User: The target is the tRNA threonylcarbamoyladenosine biosynthesis protein TsaE from Paracoccaceae.

Target sequence: MTEPSHQSNSSTKDTATFSMAVVNKAITAEIAKCLAPLLEPGDVVLLDGGLAAGKTYFIRHLVESLKTEDDISSPTYIIANIYQTQKCDVLHVDAYRLEGAQDFHNLGLETEIEESICLIEWGARVVTAFEDFMHISISLVPGHEAERRFEVSAQGPRSNSLMQQFRKDCDILWV

Starting nanobody: QVQLQESGGGLVQPGGSLRLSCAASGTISDYDLMGWYRQAPGKERELVASILNDDLTDYAESVEGRFTISRDNVKNTLYLQMNSLKPEDTAMYYCRDFYDDSWGQGTQVTVSS

A model of the two together, with the target as the first chain:
């Protein structure tokens, strides 16, 4: 694959961001299961989408595929849950009530982030808290009630590599 | 492929204000994450503000309370209102459409007495 080229204004084509149409919830669950084994402690995934988009559904299937005894639910009121899995801990954050990256820093979760896979719902509220992250936006498709559109992007060298492998490994699910 | 063009930069005194604009050549999806980055001489490019949809915003600590990101979906334009400018805000400012992986050419902001 061609390496990104450097240009004078830093405009590059170096990221392989992608979008995909996901025909139903079963495929959403399979995508989550496809991503799970690629994640390592310290990885940050920001998830966004409207109330009915399926963020928590995606997270549940992801964490369940890592094998946990914990009940998985949205941490909207308590802000953060930690799930123990056979691979590593998963830090599940709901940033809806946070007013930006400073509020996130005030939670004091720096050690947990480094030791966990971090999954953050409403992640657009806290993007500047992270230098290396993958972002997934899940949206409804007008006229197709069961269908979802996933838009995936990344910042930073680890998350760009993760995104490329995710795209490659899950290619069968949406082509 | 969306083409992005920044404008609105210039020379301003400390405490002054500027409004940056980023015009897109085509429709920007409501669900695209958009951002303003800046790069000071000798520094790495940094994300200073981001927006998803019209209302999910985030700011770097260094600009919180002074900068406001917004977008106009009718005009396909992203804005950065910069108030209370400081010399450390001097940089080339770039807009980015994360999902199209598009960047503008940048607009220079210089804050000096």
């Amino acid at each position: 694959m061609t390496e990104p080229s450097h240009q004078s204004n830093s405009s590059t084509k170096d990221t392989a961001t992608f979008s995909m149409a996901v025909v139903n919830k079963a495929i959403t669950a399979e995508i989550a299961k496809c991503l799970a084994p690629l994640l390592e402690p310290g990885d940050v995934v920001l998830l966004d989408g409207g109330l009915a988009a399926g963020k928590t559904y995606f997270i549940r299937h992801l964490v369940e595929s890592l094998k946990t005894e914990d009940d998985i639910s949205s941490p909207t009121y308590i802000i953060a849950n930690i799930y123990q899995t056979q691979k590593c801990d998963v830090l599940h954050v709901d940033a809806y009530r946070l007013e930006g990256a400073q509020d996130f820093h005030n939670l004091g979760l720096e050690t947990e982030i480094e030791e966990s896979i971090c999954l953050i719902e409403w992640g657009a509220r806290v993007v500047t808290a992270f230098e290396d992250f993958m972002h997934i936006s899940i949206s409804l498709v007008p006229g197709h009630e069961a269908e979802r559109r996933f838009e995936v992007s990344a910042q930073g060298p680890r998350s760009n590599s993760l995104m490329q492998q995710f795209r490659k490994d899950c290619d069968i699910l949406w082509v | 492929q969306v083409q992005l063009q920044e404008s609105g930069g210039g020379l301003v005194q400390p405490g002054g204000s500027l409004r940056l604009s980023c015009a897109a050549s085509g429709t920007i999806s409501d669900y695209d994450l958009m951002g303003w980055y800046r790069q000071a001489p000798g520094k790495e490019r940094e994300l200073v503000a981001s927006i998803l949809n019209d209302d999910l915003t985030d700011y770097a600590e260094s600009v919180e309370g002074r900068f406001t990101i917004s977008r106009d979906n009718v005009k396909n334009t992203l804005y950065l209102q910069m108030n209370s400018l400081k010399p450390e805000d001097t940089a080339m400012y770039y807009c980015r459409d994360f999902y199209d992986d598009s960047w503008g050419q940048g607009t220079q902001v210089t804050v000096s007495s």

Expert: Nothing here is measured in a lab: the structures and the effect of each mutation are computed predictions.

User: Numbering each chain sequentially, the binder's Y31 in CDR1 rests against the target's S139. After Y31N, does the nanobody bind more or less avidly?

Expert: Apparently neither; predicted binding is unchanged. N31 hydrogen-bonds to S139, which may make up for the lost ring contact. The starting sequence remains the template, the best design so far, on which each new one is built.

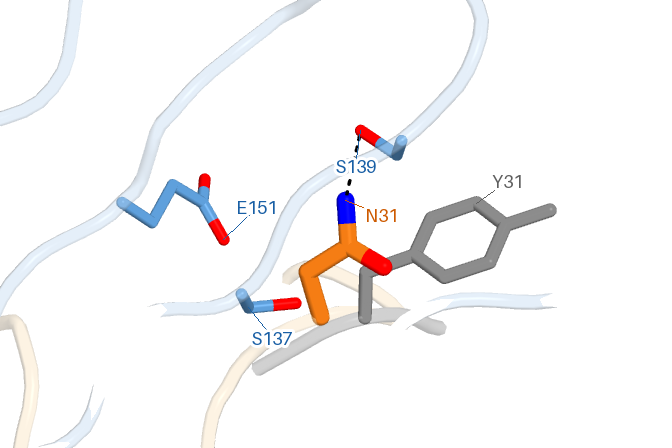
Y31N near target S137, S139 and E151, with the old side chain gray, the new one orange and the target's residues blue. In every panel, a dashed line is a polar contact in that particular model; the text goes by what most predictions agree on, which may be fewer bonds.

User: In CDR2, L56 lies against target W122, A124 and R125, while D101 in CDR3 hydrogen-bonds to target T15. Tell me plainly whether L56G/D101I helps or harms binding.

Expert: It harms predicted binding, and no reliable bound arrangement emerges. Glycine removes the leucine's packing surface and isoleucine has no side-chain hydrogen bond to offer, so either could be responsible.

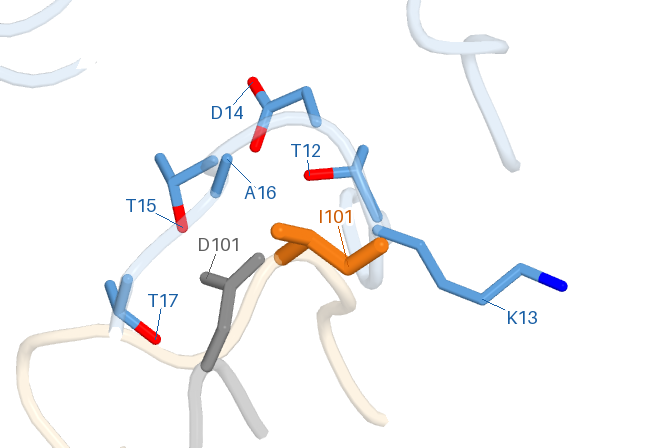
D101I overlaid on the template's pose, beside target residues T12 through T17.

User: CDR1's D32 sits near the target's similarly charged E151, and its neighbor L33 touches target H135. Give a verdict on D32N/L33W: tighter, looser or the same?

Expert: Looser, by prediction, with the new contacts uncertain. Removing a charge repulsion ought to be useful, so the bulky tryptophan may be the problem, though neither mutation is tested alone.

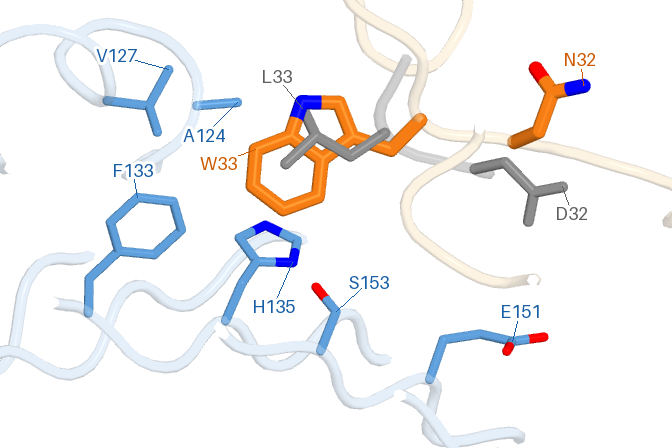
D32N/L33W with target V127, F133, H135 and E151.

User: Binder L33 meets target H135, and CDR3's F98 meets target F133. How would binding shift with L33F/F98Y?

Expert: It would likely weaken. The nanobody cannot be placed with confidence. A ring at 33 might crowd this largely nonpolar patch, or the added hydroxyl at 98 might lack a partner.

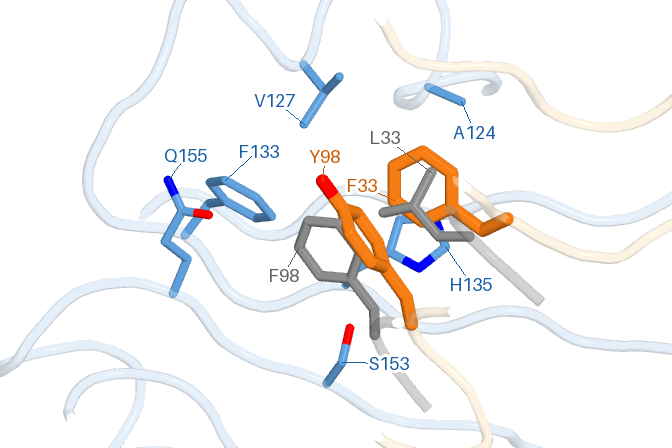
L33F/F98Y with target V127, F133, H135 and Q155.

User: In CDR2, L52 touches target D48 and A124. Binder D58 hydrogen-bonds to the target backbone at A101, V127 and T128 and to the T128 side chain, and lies against R125 and V126. Is my colleague right that L52K/D58P binds more poorly than the template?

Expert: Yes, the prediction agrees with your colleague, and it gives no dependable contacts. Proline cannot reproduce the aspartate's hydrogen bonds and may distort the backbone, while lysine puts a charge where leucine packed.

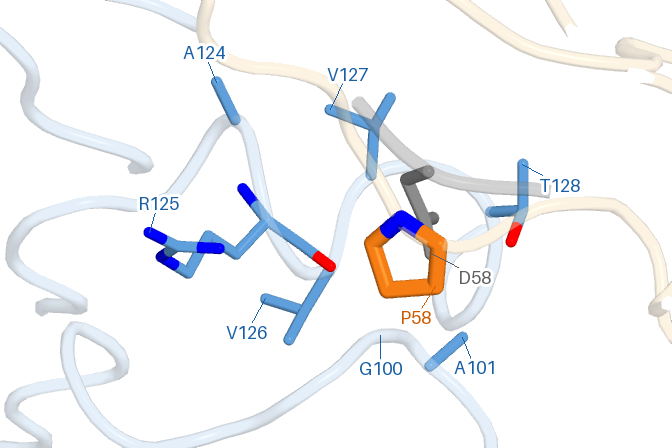
D58P overlaid on the template's pose, near target A101 and A124 through T128.

User: Back in CDR1, Y31 leans on target S139 and L33 on target H135. Does Y31T/L33S bind more or less avidly?

Expert: Less avidly, the prediction suggests, leaving the binding geometry unresolved. Position 31 tolerates the smaller asparagine, so losing the nonpolar leucine at 33 seems the likelier cause.

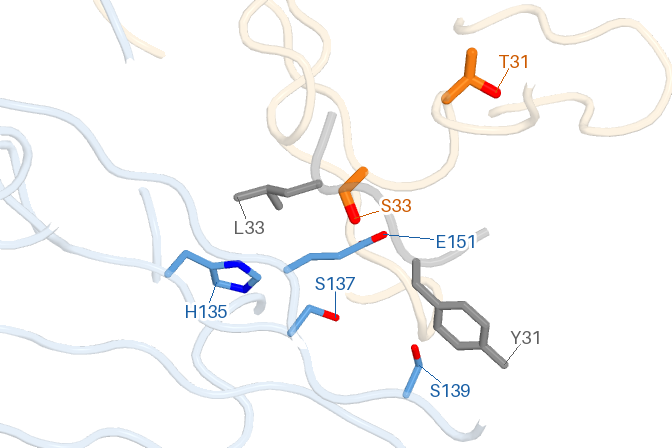
Y31T/L33S overlaid on the template's pose, with target H135, S137, S139 and E151.

User: T57 in CDR2 only grazes target A124 and R125. Plainly, does T57V help or harm?

Expert: It is predicted to harm binding, and the nanobody finds no clear placement. Such faint contacts do not explain the loss. Valine is close to threonine in shape, so the hydroxyl may help support the binder's own loop.

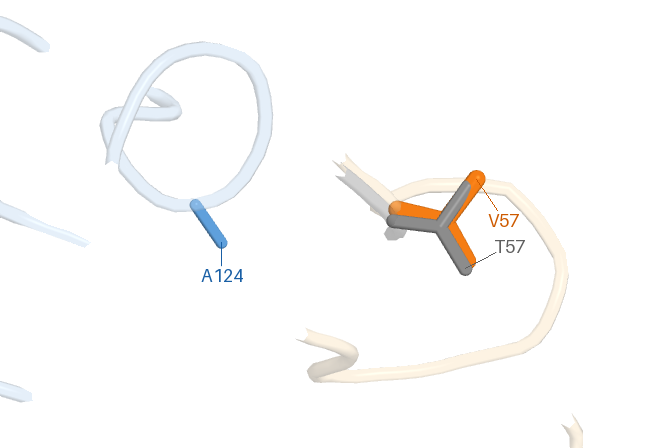
T57V beside target A124.

User: In CDR3, R96 brushes target A154 and Q155, and D100 just reaches target T17. What is the verdict on R96W/D100L: tighter, looser or the same?

Expert: Looser, as modelled, with no trustworthy picture of the complex. The old contacts are too light to account for it. Replacing two charged residues with hydrophobic ones may change how CDR3 folds.

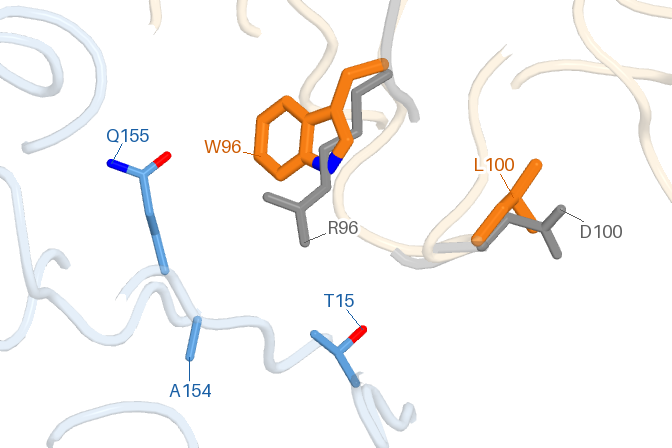
R96W/D100L overlaid on the template's pose, with target T15, A154 and Q155.

User: CDR2's D54 has no lasting contact with the target, whereas L56 sits against its W122, A124 and R125. How would binding shift if the binder took on D54E/L56I?

Expert: It would be expected to weaken, although both mutations are conservative. The new contacts are uncertain. Isoleucine branches closer to the backbone and may fit that target loop less well, but the glutamate cannot be ruled out.

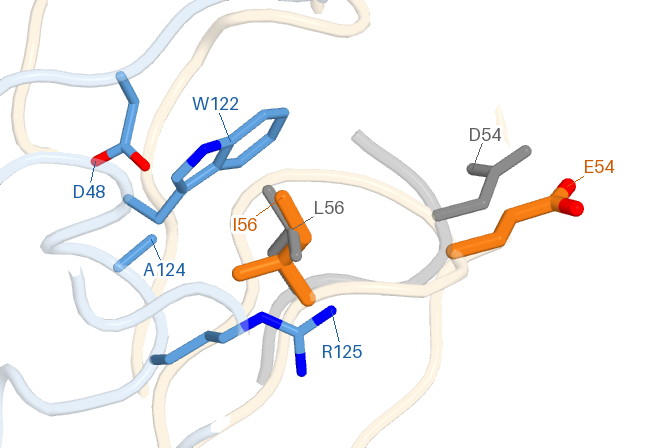
D54E/L56I with target D48, W122, A124 and R125.

User: Y31H changes the CDR1 ring that touches target S139. My colleague thinks it binds more poorly than the template. Is that true?

Expert: No, predicted binding is comparable, and the template stays. H31 rests on S139 as tyrosine does. Together with Y31N, this suggests that the position is fairly tolerant.

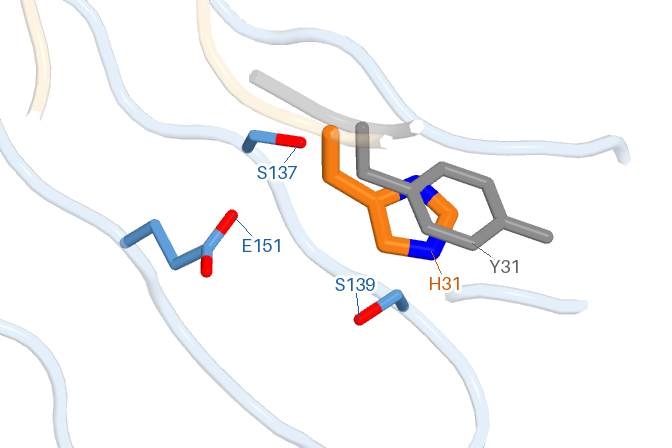
Y31H with target S137, S139 and E151.

User: Binder L33 contacts target H135, and binder D58 hydrogen-bonds to target A101, V127 and T128. After L33T/D58Q, is binding more or less avid?

Expert: Less avid, it seems from the prediction, which settles on no firm arrangement. Threonine offers less nonpolar surface than leucine, and glutamine may be too long to sit so near the target's backbone.

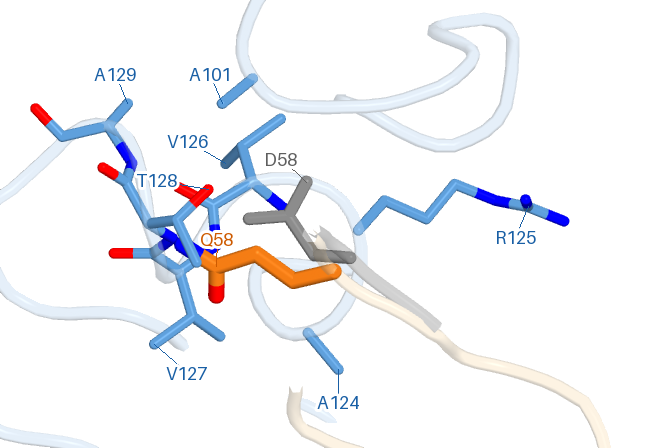
D58Q overlaid on the template's pose, near target A101 and A124 through A129.

User: Y99 in CDR3 lies against target E151, and its backbone hydrogen-bonds to target T17. Tell me whether Y99D helps or harms.

Expert: It harms computed binding. Where the aspartate ends up is unclear, but it probably gives up packing while bringing a negative charge toward E151.

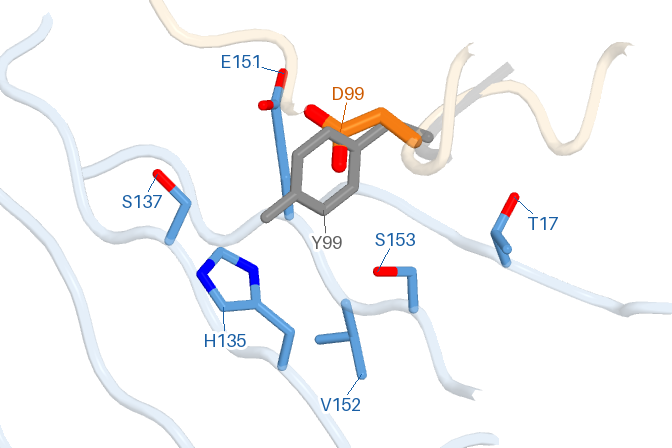
Y99D overlaid on the template's pose, with target T17, E151, V152 and S153.

User: Y99H puts a different ring at that same spot by target T17 and E151. Tighter, looser or the same?

Expert: Looser in the prediction, again without reliable contacts. Histidine is mostly neutral, so repulsion alone is unlikely to explain both results. The position may need more reach and nonpolar surface than either replacement supplies.

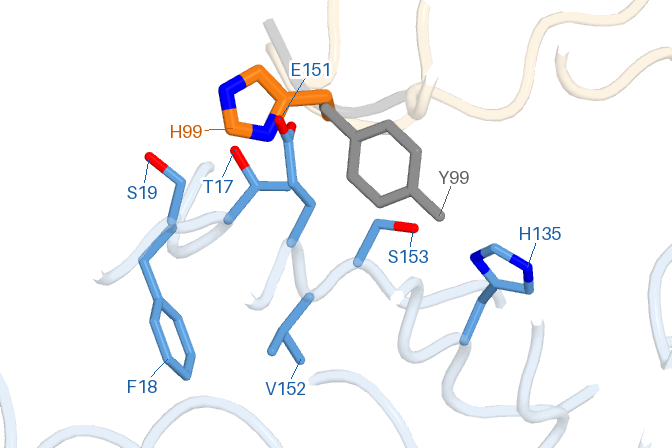
Y99H with target T17, F18, E151 and V152.

User: The backbone of CDR2's Y59 hydrogen-bonds to target T128, and CDR3's R96 skims target A154 and Q155. How would Y59F/R96M shift binding?

Expert: It would likely weaken, and the modelled complex is ill defined. Phenylalanine could keep a backbone bond, so the contacts give no clear reason. Both designs that replace R96 fare worse, hinting that it matters, though each carries a second mutation.

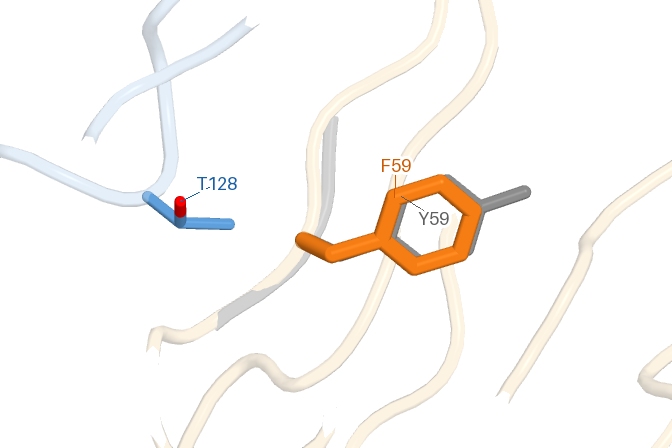
Y59F beside target T128.

User: D101L replaces the CDR3 aspartate that hydrogen-bonds to target T15. My colleague expects poorer binding than the template's. What is your opinion?

Expert: Your colleague is right, going by the prediction. The leucine's contacts cannot be established, but its side chain cannot make that hydrogen bond. This suggests that position 101 prefers a polar group, and that D101I may have contributed to the earlier loss.

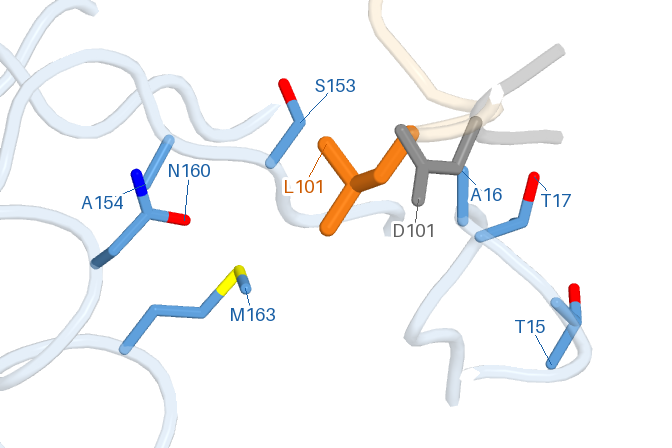
D101L with target T15, A16, T17 and nearby residues.

User: Binder L52 touches target D48 and A124, while binder Y99 meets target E151 and bonds through its backbone to T17. After L52F/Y99M, does the nanobody bind more or less avidly?

Expert: Far more avidly, according to the prediction, and this design becomes the template. F52 keeps the contacts with D48 and A124 and extends to target H135 and S137. M99 retains the backbone bond and the E151 contact, and adds target F18 and V152.

The broader ring at 52 seems to bridge the target's loop and strands. Methionine is long, flexible and nonpolar, so it may settle where tyrosine, histidine and aspartate cannot. Since the mutations come together, neither gets sole credit.

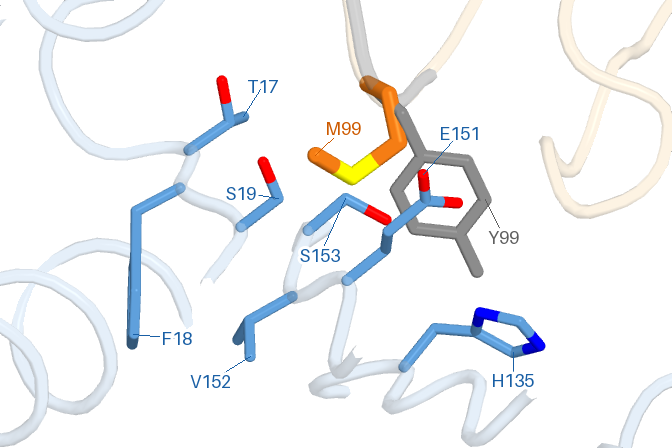
Y99M with target T17, F18, E151, V152 and S153.

User: In this template, Y31 touches target S139 and bonds through its backbone to target S137. Binder D58 still hydrogen-bonds to target A101, V127 and T128. Tell me plainly whether Y31N/D58S helps or harms.

Expert: It helps predicted binding, and both mutations join the template. N31 makes only faint contact with target S137, S139 and E151. S58 loses the A101 bond but keeps those to the V127 and T128 backbone and the T128 side chain, nestling along R125 through T128.

A small, uncharged hydroxyl may suit this loop better than aspartate, glutamine or proline. Y31N alone makes little difference on the earlier template, which points toward the serine without proving it.

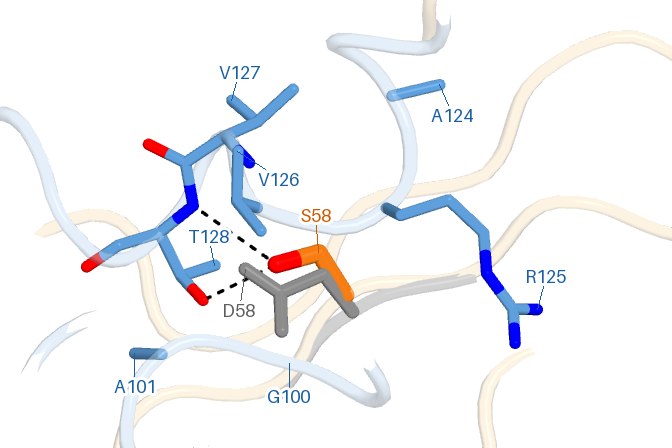
D58S near target A101 and A124 through T128.

User: F98 in CDR3 rests against target F133. Give a verdict on F98W: tighter, looser or the same?

Expert: Tighter, as predicted, so the mutation is kept. W98 still meets F133, and also lies against target Q155 and hydrogen-bonds to it. The indole's larger surface and NH donor probably explain the gain; the tyrosine tried alongside L33F holds its donor in a different place.

Elsewhere, binder L47 gains contact with target V127, binder R96 trades a hydrogen bond to the A154 backbone for one to Q155, and binder Y37 stops packing against Q155.

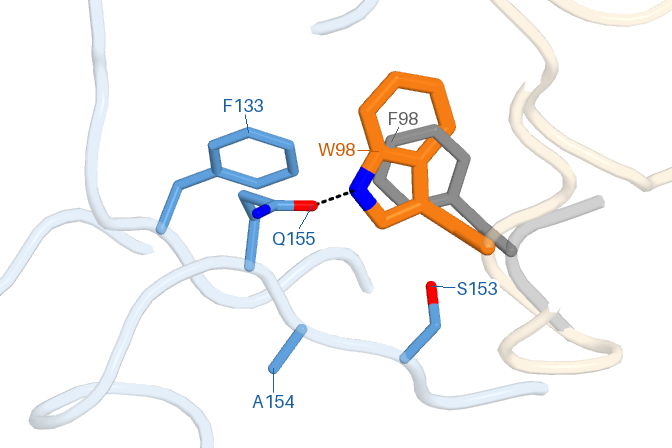
F98W with target F133, S153, A154 and Q155.

User: Which design is best overall?

Expert: The one carrying Y31N/L52F/D58S/F98W/Y99M. It is predicted to bind far better than the starting nanobody, with a confidently modelled interface.

Final sequence: QVQLQESGGGLVQPGGSLRLSCAASGTISDNDLMGWYRQAPGKERELVASIFNDDLTSYAESVEGRFTISRDNVKNTLYLQMNSLKPEDTAMYYCRDWMDDSWGQGTQVTVSS

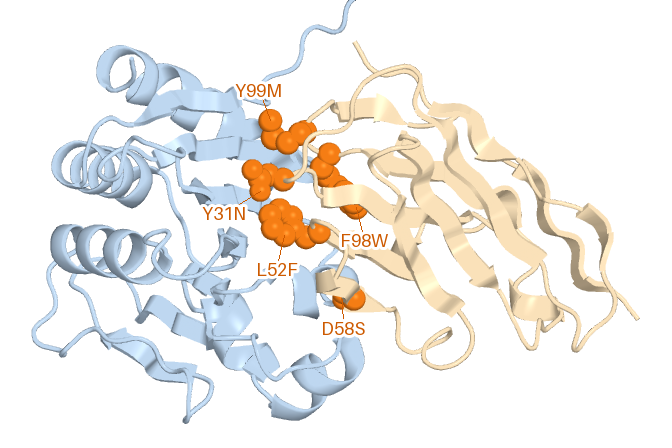
The whole final complex, with the target pale blue, the binder pale orange and the side chains that differ from the start as orange spheres.

User: What does this target want from a binder?

Expert: The predictions favor nonpolar side chains fitted against the target's strands. That means an aromatic ring at binder position 52 spanning target D48, A124, H135 and S137, tryptophan at 98 against F133 and Q155, and flexible methionine at 99 along T17 and E151 through S153. Of these, only the tryptophan's benefit is shown in isolation. They also favor keeping leucine at 33, against target V127, F133 and H135, and at 56, against W122, A124 and R125, although both are only changed in paired mutations.

Around that packing, they favor well-placed polar groups. Binder S58 hydrogen-bonds to the target's R125 to T128 loop, binder Y37 and R96 to target Q155, and binder D101 to target T15, while binder D100 forms a salt bridge with target K13. Position 31 accepts tyrosine, histidine or asparagine, the last bonding to target E151 in the final model.

They disfavor aspartate or histidine at 99, hydrophobic replacements for D101, and valine in place of T57. With less certainty, because those designs carry two mutations, they also argue against bulky or small polar residues at 33, lysine at 52, proline or glutamine at 58, and removing R96.